Biochemist: The target is nucleoside diphosphate kinase from Megamimivirinae: MQRTLVLIKPDAFERSLVAEIMGRIEKKNFKIVSMKFWSKAPRNLIEQHYKEHSEQSYFNDNCDFMVSGPIISIVYEGTDAISKIRRLQGNILTPGTIRGDLANDIRENLIHASDSEDSAVDEISIWFPETKMETDN

The starting binder is an antibody Fv: VH: EVQLVQSGAEVKKPGSSVKVSCKASGYFGKYVYLHWVRQAPGQGLEWIGEIESKYGDINYNQKFKDRATLTVDKSTSTAYMELSSLRSEDTAVYYCARLVDEDERRSIEEIWGQGTLVTVSS VL: DIQMTQSPSSVSASVGDRVTITCKASQGRSKSAAWYQQKPGKSPKLLIYANSNLASGVPSRFSDSGSGTDFTLTISSLQPEDFATYFCQQLFGVPPTFGGGTKVEIK

A model of the two together, with the target as the first chain:
């Protein structure tokens, strides 16, 4: 059993797509282990989340977007959760994926999912520090 | 700048197989989707499938599912499309394509290989 | 599979003309089609993707519209470099299928 970090982004709230996104993940038989609603995420957590991009010209715009409205942080668990939820997240050009079916823009793209085991461990520790932890597997 | 360089043209007999390569000149990236599309002479475009470079997840057009095999060799940054049981109607230019992944940023640029002509003749 | 019926199959036009190309999907949709340009002997080039987003480097004279099953590509003022074949592509279901193409030729 593997764990991954998902963020439901502010545009999903504005467009009333939160239930649709979480429903797609649930239909793939992934369990919610932890979940937090943030009416406005602390900017420092967002900056830690995006730290790999801190030198990029778009870093501040991404952080501004992520604090512009509500988000949900979620730990999902299931078999191959990282790769399977990333596949379900997809991209704006891939039909059958969350982004392909629902996203309007590559910048405001509804959802984040961890892209590796190392990223999942790191991102879970950022958003759920109280669960610092047991090695995931 | 990333470029996709495909293997050269091939002439094949009916019933045989072809394996087209698509080599990226740069880094494959964390999550790269490589799409394969073909175009018969004077015809439109037909999507064959896609492969995700990191975990090897594949999505086939059902039409090709039993004859097409998509693979990626991460060590050489090369994708492959193999089509078996060739027929004359498989004569086409075969393209690979990928999104340029500036990660979560900005614009989409799709990078296409130059195409590989596969001719199936008796 | 979702079929994309593209029309016209060809258009004769002059530089400066407004050109409109249409595609009809066999099933209804919640987002726009993608559009590709292909010049002779070249690979296709993405022009427009989902919800009317221009791909990098595509000039603003290209636009699209449509919903449901009907989609259009418009070139507001045709330039010499725009003489090419154009394809729509649906991204609503797997496989993503293409229209038959529209060749835009010099009048």

Where do they meet?

Structural biologist: The site includes the target's helical residues Ser83, Arg86 and Arg87, the loop from Gly90 to Thr97, and the region around Tyr58 and Arg107. Every structure and outcome here is a computed prediction, with no laboratory measurement behind it. Binder residues carry HC or LC, for heavy or light chain, and the rest are the target's. Numbering is sequential along each chain.

Biochemist: Take the best design so far as the parent sequence. How do HC Tyr55His, HC Arg105His and LC Leu91Asp alter recognition?

Structural biologist: Predicted recognition worsens sharply. In the parent sequence, HC Tyr55 rests against Ser83, HC Arg105 against Tyr58, and LC Leu91 against Leu93. The variant cannot be placed reliably. Putting a charge beside hydrophobic Leu93 may be costly, but any of the three replacements could contribute.

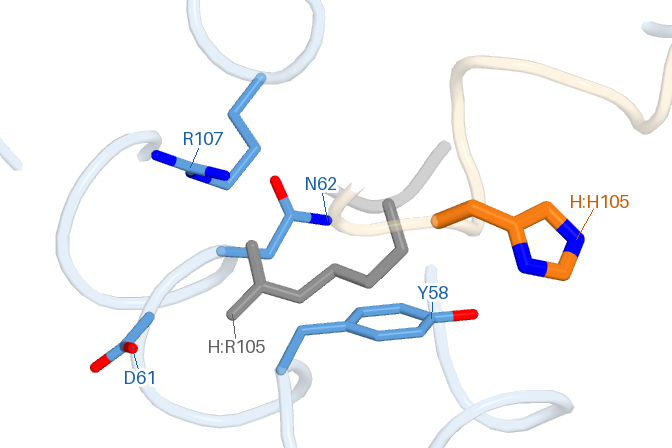
HC Arg105His near Tyr58, Asn62 and Arg107, with the old side chain gray, the new one orange and target residues blue. Here and below, any dashes link polar atoms that lie close in one sampled model; the text follows the consensus of the predictions, so the two can differ.

Biochemist: Would the variant with HC Tyr55Asn and HC Glu102Tyr bind less well?

Structural biologist: No, it is predicted to bind about as well, and the parent sequence stays. HC Asn55, in CDR-H2, trades packing against Ser83 for a hydrogen bond to it. In CDR-H3, HC Glu102 has no stable partner, whereas the tyrosine's backbone bonds to Asn109. Contacts also shift elsewhere, so gains and losses may cancel.

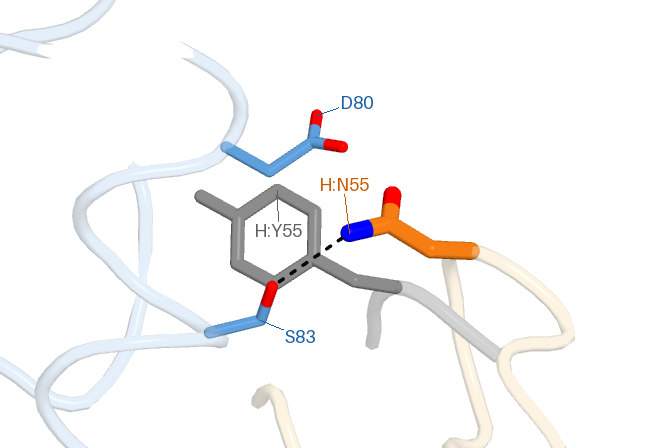
HC Tyr55Asn near Asp80 and Ser83, with the old binder laid onto the new pose.

Biochemist: Rate HC Glu102Asp with LC Ser30Phe: helps, hurts, or neutral?

Structural biologist: It hurts predicted binding. Neither original residue holds the target steadily, and the variant's pose is uncertain, so the contacts do not explain the loss.

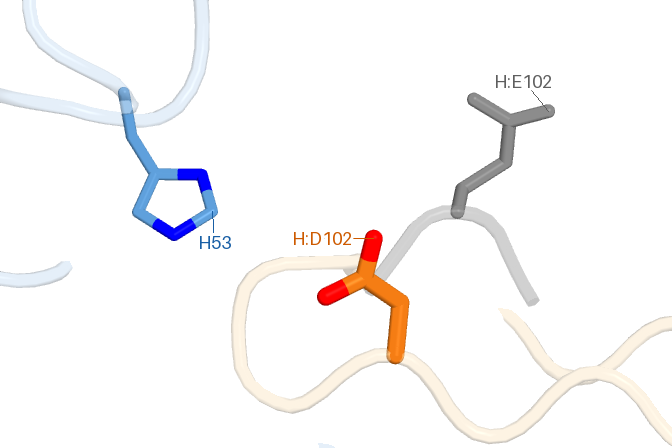
HC Glu102Asp near His53, with the variant laid onto the earlier design's pose.

Biochemist: Is HC Tyr33Met with HC Arg105Tyr likely to gain or lose affinity?

Structural biologist: It is expected to lose affinity. HC Tyr33, in CDR-H1, only grazes Arg86, Arg87, Gly90 and Asn91, while HC Arg105 lies against Tyr58. No dependable pose emerges for the variant, leaving the cause open.

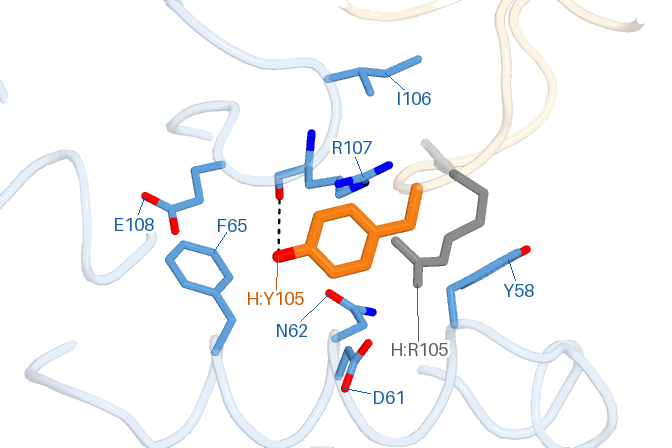
HC Arg105Tyr near Tyr58, Asp61, Asn62 and Arg107.

Biochemist: Are HC Lys54Tyr, LC Arg29Thr and LC Asn51Ala bad news for binding?

Structural biologist: No, good news: predicted binding rises greatly, and this becomes the parent sequence. HC Lys54 brushes Asp115 and Ser116, while the tyrosine has no lasting contact. Neither residue at LC 29 has one either, and LC Ala51 touches Asn104 as the asparagine does.

Elsewhere, HC His35 gains packing and a hydrogen bond with Thr94, HC Tyr31 reaches Arg87, and HC Lys30 loses its salt bridge to Asp115. Shedding two positive charges and trimming a side chain may help the Fv settle against this arginine-rich surface, though no single replacement can take the credit.

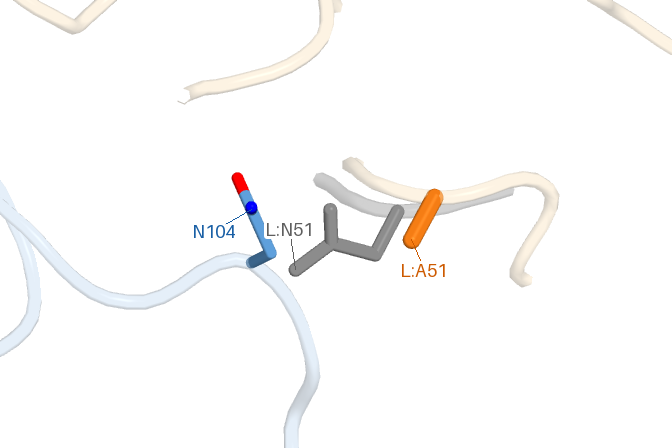
LC Asn51Ala beside Asn104, with the old binder laid onto the new pose.

Biochemist: Choose a label for HC His35Val, HC Ser107Ile and LC Phe92His: beneficial, detrimental, or neutral.

Structural biologist: Strongly detrimental, by prediction. HC Val35 loses both of the histidine's contacts with Thr94. The faint contacts of HC Ser107 with Ile106 and LC Phe92 with Asp101 go too, as does a hydrogen bond from HC Tyr33 to the Arg87 backbone. Valine's side chain is short and cannot hydrogen-bond, so losing hold of Thr94 is a plausible contributor.

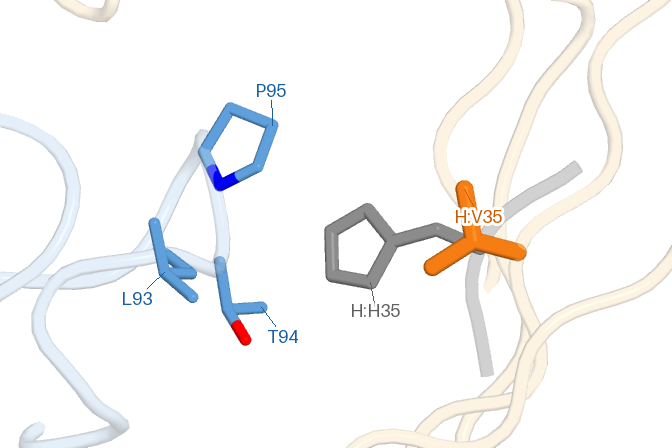
HC His35Val near Leu93, Thr94 and Pro95.

Biochemist: How do HC Tyr33Phe and HC Arg106Tyr alter recognition?

Structural biologist: Modelled recognition worsens. HC Phe33 still lies against Thr94 and Thr97 but, lacking the hydroxyl, only packs against Arg87 without bonding to its backbone. HC Tyr106 keeps the arginine's contacts with Tyr58, Asn62 and Arg107 and adds Ile106, but forfeits a salt bridge to Asp61. The new contacts apparently fail to repay those polar losses.

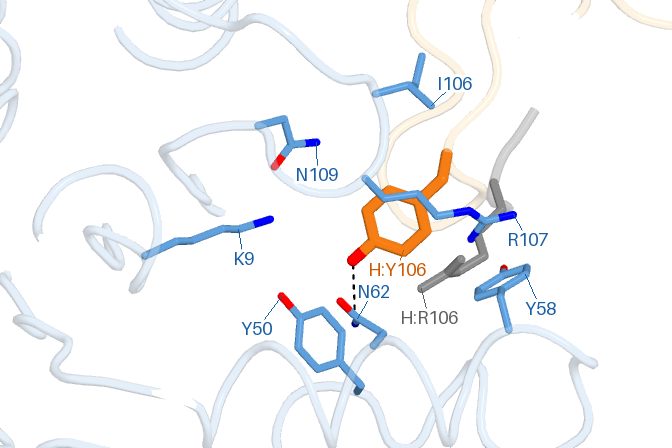
HC Arg106Tyr near Tyr58, Asn62, Ile106 and Arg107.

Biochemist: Would the variant with HC Tyr31Asp, HC Tyr55Phe and HC Arg105Phe bind less well?

Structural biologist: Yes, less well in the prediction. HC Tyr31 spans Ser83, Arg86 and Arg87, whereas aspartate makes only a salt bridge to Arg86. HC Phe55 keeps Arg87 but moves from Ser83 to Asp80 and Lys84. HC Phe105 keeps Tyr58 and adds Tyr50, His53 and Asn62. At HC 31, a ring lying across the helix may be worth more than one charge pair.

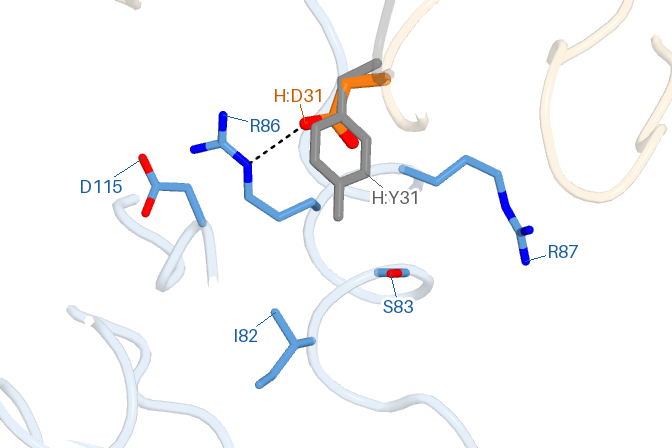
HC Tyr31Asp near Ser83, Arg86 and Arg87.

Biochemist: Does HC Asp103Ser with HC Glu104Asp help, hurt, or do neither?

Structural biologist: It hurts computed binding. HC Ser103 exchanges a salt bridge with Arg99 for hydrogen bonds to Arg99 and Asn109, plus contact with Ile106. HC Asp104 retains the glutamate's contacts with Tyr50 and Asn62 and adds a salt bridge to Lys9. The charge pairing with Arg99 may matter more than these additions.

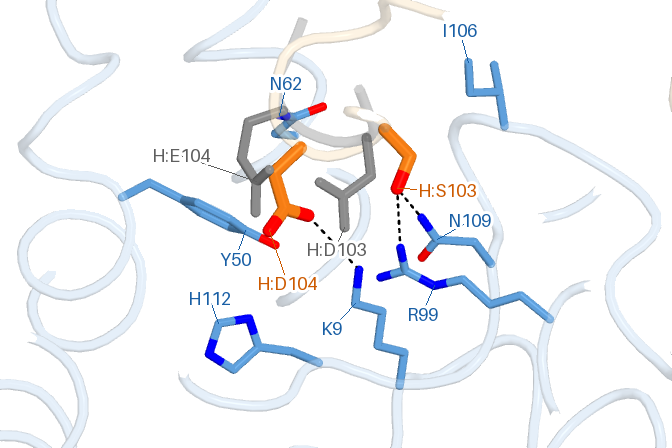
HC Glu104Asp and HC Asp103Ser near Lys9, Tyr50, Arg99 and Asn109.

Biochemist: Assess HC Tyr33Gln, HC Asp101Tyr and HC Arg105His: affinity gained or lost?

Structural biologist: A large loss is predicted. In the parent sequence, HC Tyr33 links Arg87, Thr94 and Thr97, HC Asp101 touches Asn91 and pairs with Arg99, and HC Arg105 meets Tyr58. The variant has no trustworthy pose, so I can only suspect the missing ring at HC 33 and charge at HC 101.

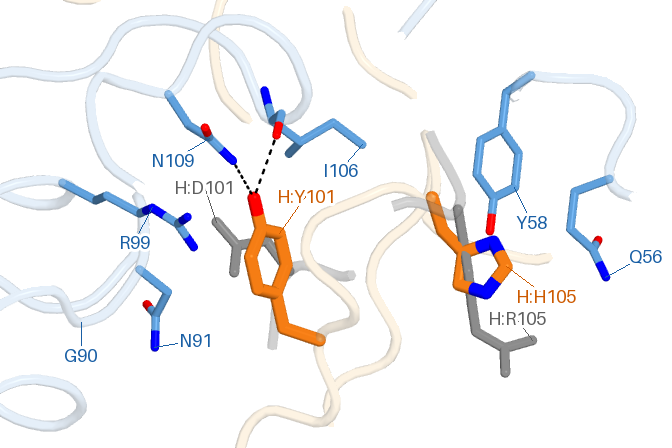
HC Asp101Tyr and HC Arg105His near Tyr58, Asn91 and Arg99.

Biochemist: Are HC Arg105Phe, HC Arg106Glu and LC Ser30Gly bad news?

Structural biologist: No, predicted binding is about the same, and the parent sequence stays. HC Glu106 gives up the arginine's contacts and merely skims Ile106, while LC Gly30 loses hydrogen bonds to Arg15 and Asn104. HC Phe105 reaches beyond Tyr58 to Tyr50, His53, Asn62 and Arg107. That wider packing, and removing a positive charge beside Arg107, may compensate.

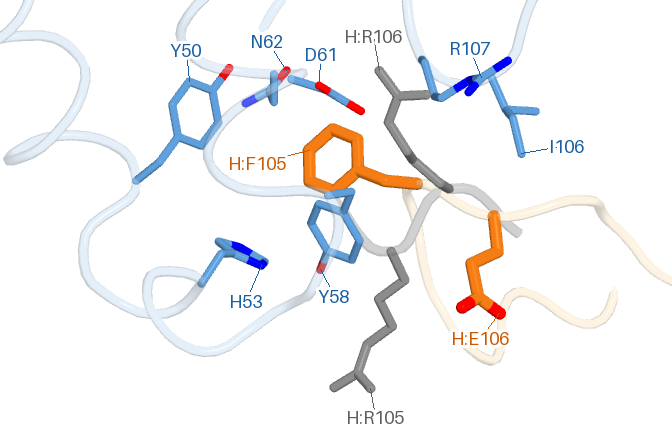
HC Arg106Glu and HC Arg105Phe near Tyr50, His53, Tyr58 and Arg107.

Biochemist: Which label fits HC Tyr33Leu with HC Arg105Ile?

Structural biologist: Strongly detrimental to predicted binding. Aliphatic side chains replace the tyrosine that bonds to Arg87 and the arginine beside Tyr58, and the variant cannot be positioned with confidence. Methionine, phenylalanine, glutamine and leucine at HC 33 all accompany losses, suggesting that both ring and hydroxyl matter, although that position never changes alone.

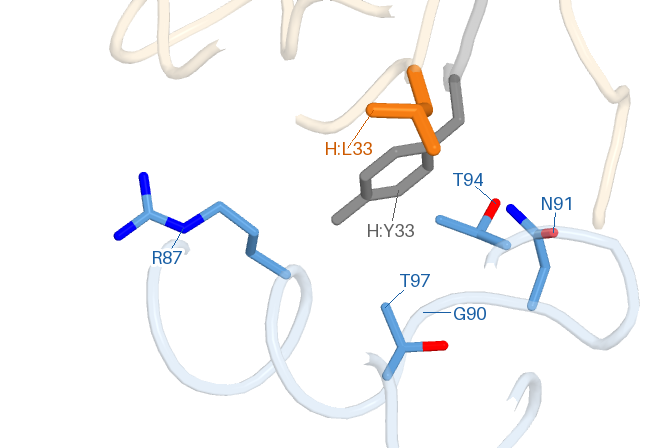
HC Tyr33Leu near Arg87, Thr94 and Thr97.

Biochemist: How do HC Arg106Gln and LC Pro96Ala alter recognition?

Structural biologist: Predicted recognition improves, and both enter the parent sequence. HC Gln106 loses the Asp61 salt bridge but keeps the packing with Tyr58 and Arg107 and the hydrogen bond to Asn62. It also touches Ile106 and bonds to the Arg107 backbone. A neutral amide plausibly suits this spot because it bonds without repelling Arg107. In CDR-L3, LC Ala96 touches Pro95 more lightly than proline does, while nearby LC Gly93 gains a backbone hydrogen bond to Asp101, so either replacement may contribute.

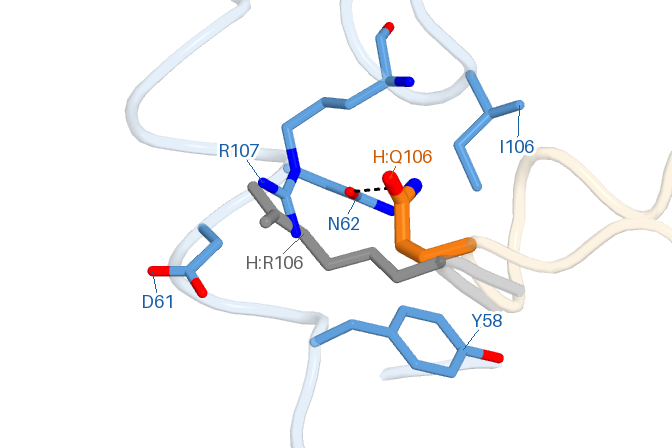
HC Arg106Gln near Tyr58, Asp61, Asn62, Ile106 and Arg107.

Biochemist: Would the variant with HC Tyr31Leu and HC Gln106Glu bind less well?

Structural biologist: Yes, it is predicted to bind far less well. HC Leu31 retains Arg87 but loses Ser83 and Arg86. HC Glu106 exchanges the glutamine's whole network for a hydrogen bond to Ser57. Glutamate there also appears in a neutral variant, but with different companions and compared against arginine, so it cannot take the blame alone.

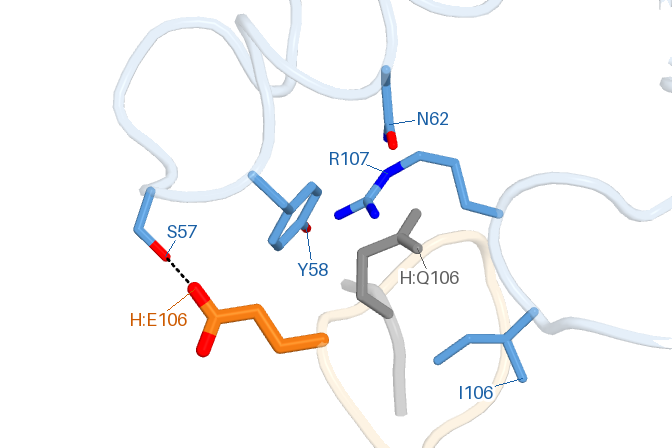
HC Gln106Glu near Ser57, Tyr58, Asn62 and Arg107.

Biochemist: Which design ranks highest overall?

Structural biologist: The one carrying HC Lys54Tyr, HC Arg106Gln, LC Arg29Thr, LC Asn51Ala and LC Pro96Ala. Its modelled interface is confident, and its predicted binding is far better than the starting design's.

Its sequence is: VH: EVQLVQSGAEVKKPGSSVKVSCKASGYFGKYVYLHWVRQAPGQGLEWIGEIESYYGDINYNQKFKDRATLTVDKSTSTAYMELSSLRSEDTAVYYCARLVDEDERQSIEEIWGQGTLVTVSS VL: DIQMTQSPSSVSASVGDRVTITCKASQGTSKSAAWYQQKPGKSPKLLIYAASNLASGVPSRFSDSGSGTDFTLTISSLQPEDFATYFCQQLFGVPATFGGGTKVEIK

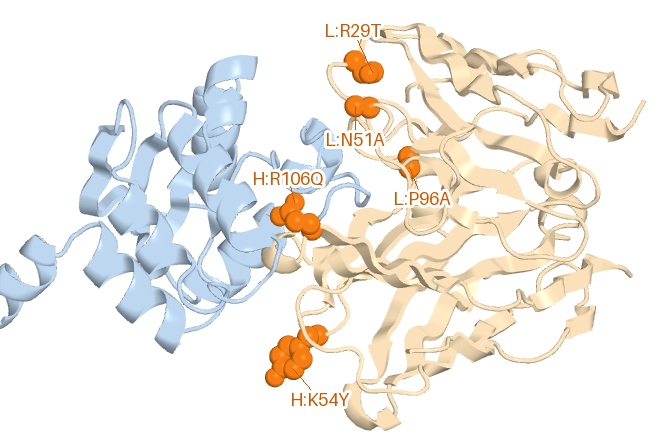
The final complex, with the target pale blue, the binder pale orange and side chains that differ from the start as orange spheres.

Biochemist: What does this target want from a binder?

Structural biologist: The predictions favor tyrosines at HC 31 and HC 33 along the helix bearing Arg87, and histidine at HC 35 to bond with Thr94. In CDR-H3, they favor aspartates at HC 101 and HC 103 facing Arg99, and a neutral glutamine at HC 106 beside Arg107. HC Leu99, HC Ile108, LC Tyr49 and LC Leu91 cover the hydrophobic patch of Ile92, Leu93, Pro95 and Ile106, while LC Ser30, LC Lys31 and LC Ser32 supply hydrogen bonds nearby. Uncharged residues at HC 54 and LC 29, with alanine at LC 51, are favored as a set.

The predictions argue against removing the rings at HC 31, 33 and 35, giving up the acids facing Arg99, or placing a charge against Leu93. Extra contacts alone do not guarantee a gain, and because every variant combines replacements, each preference remains an inference.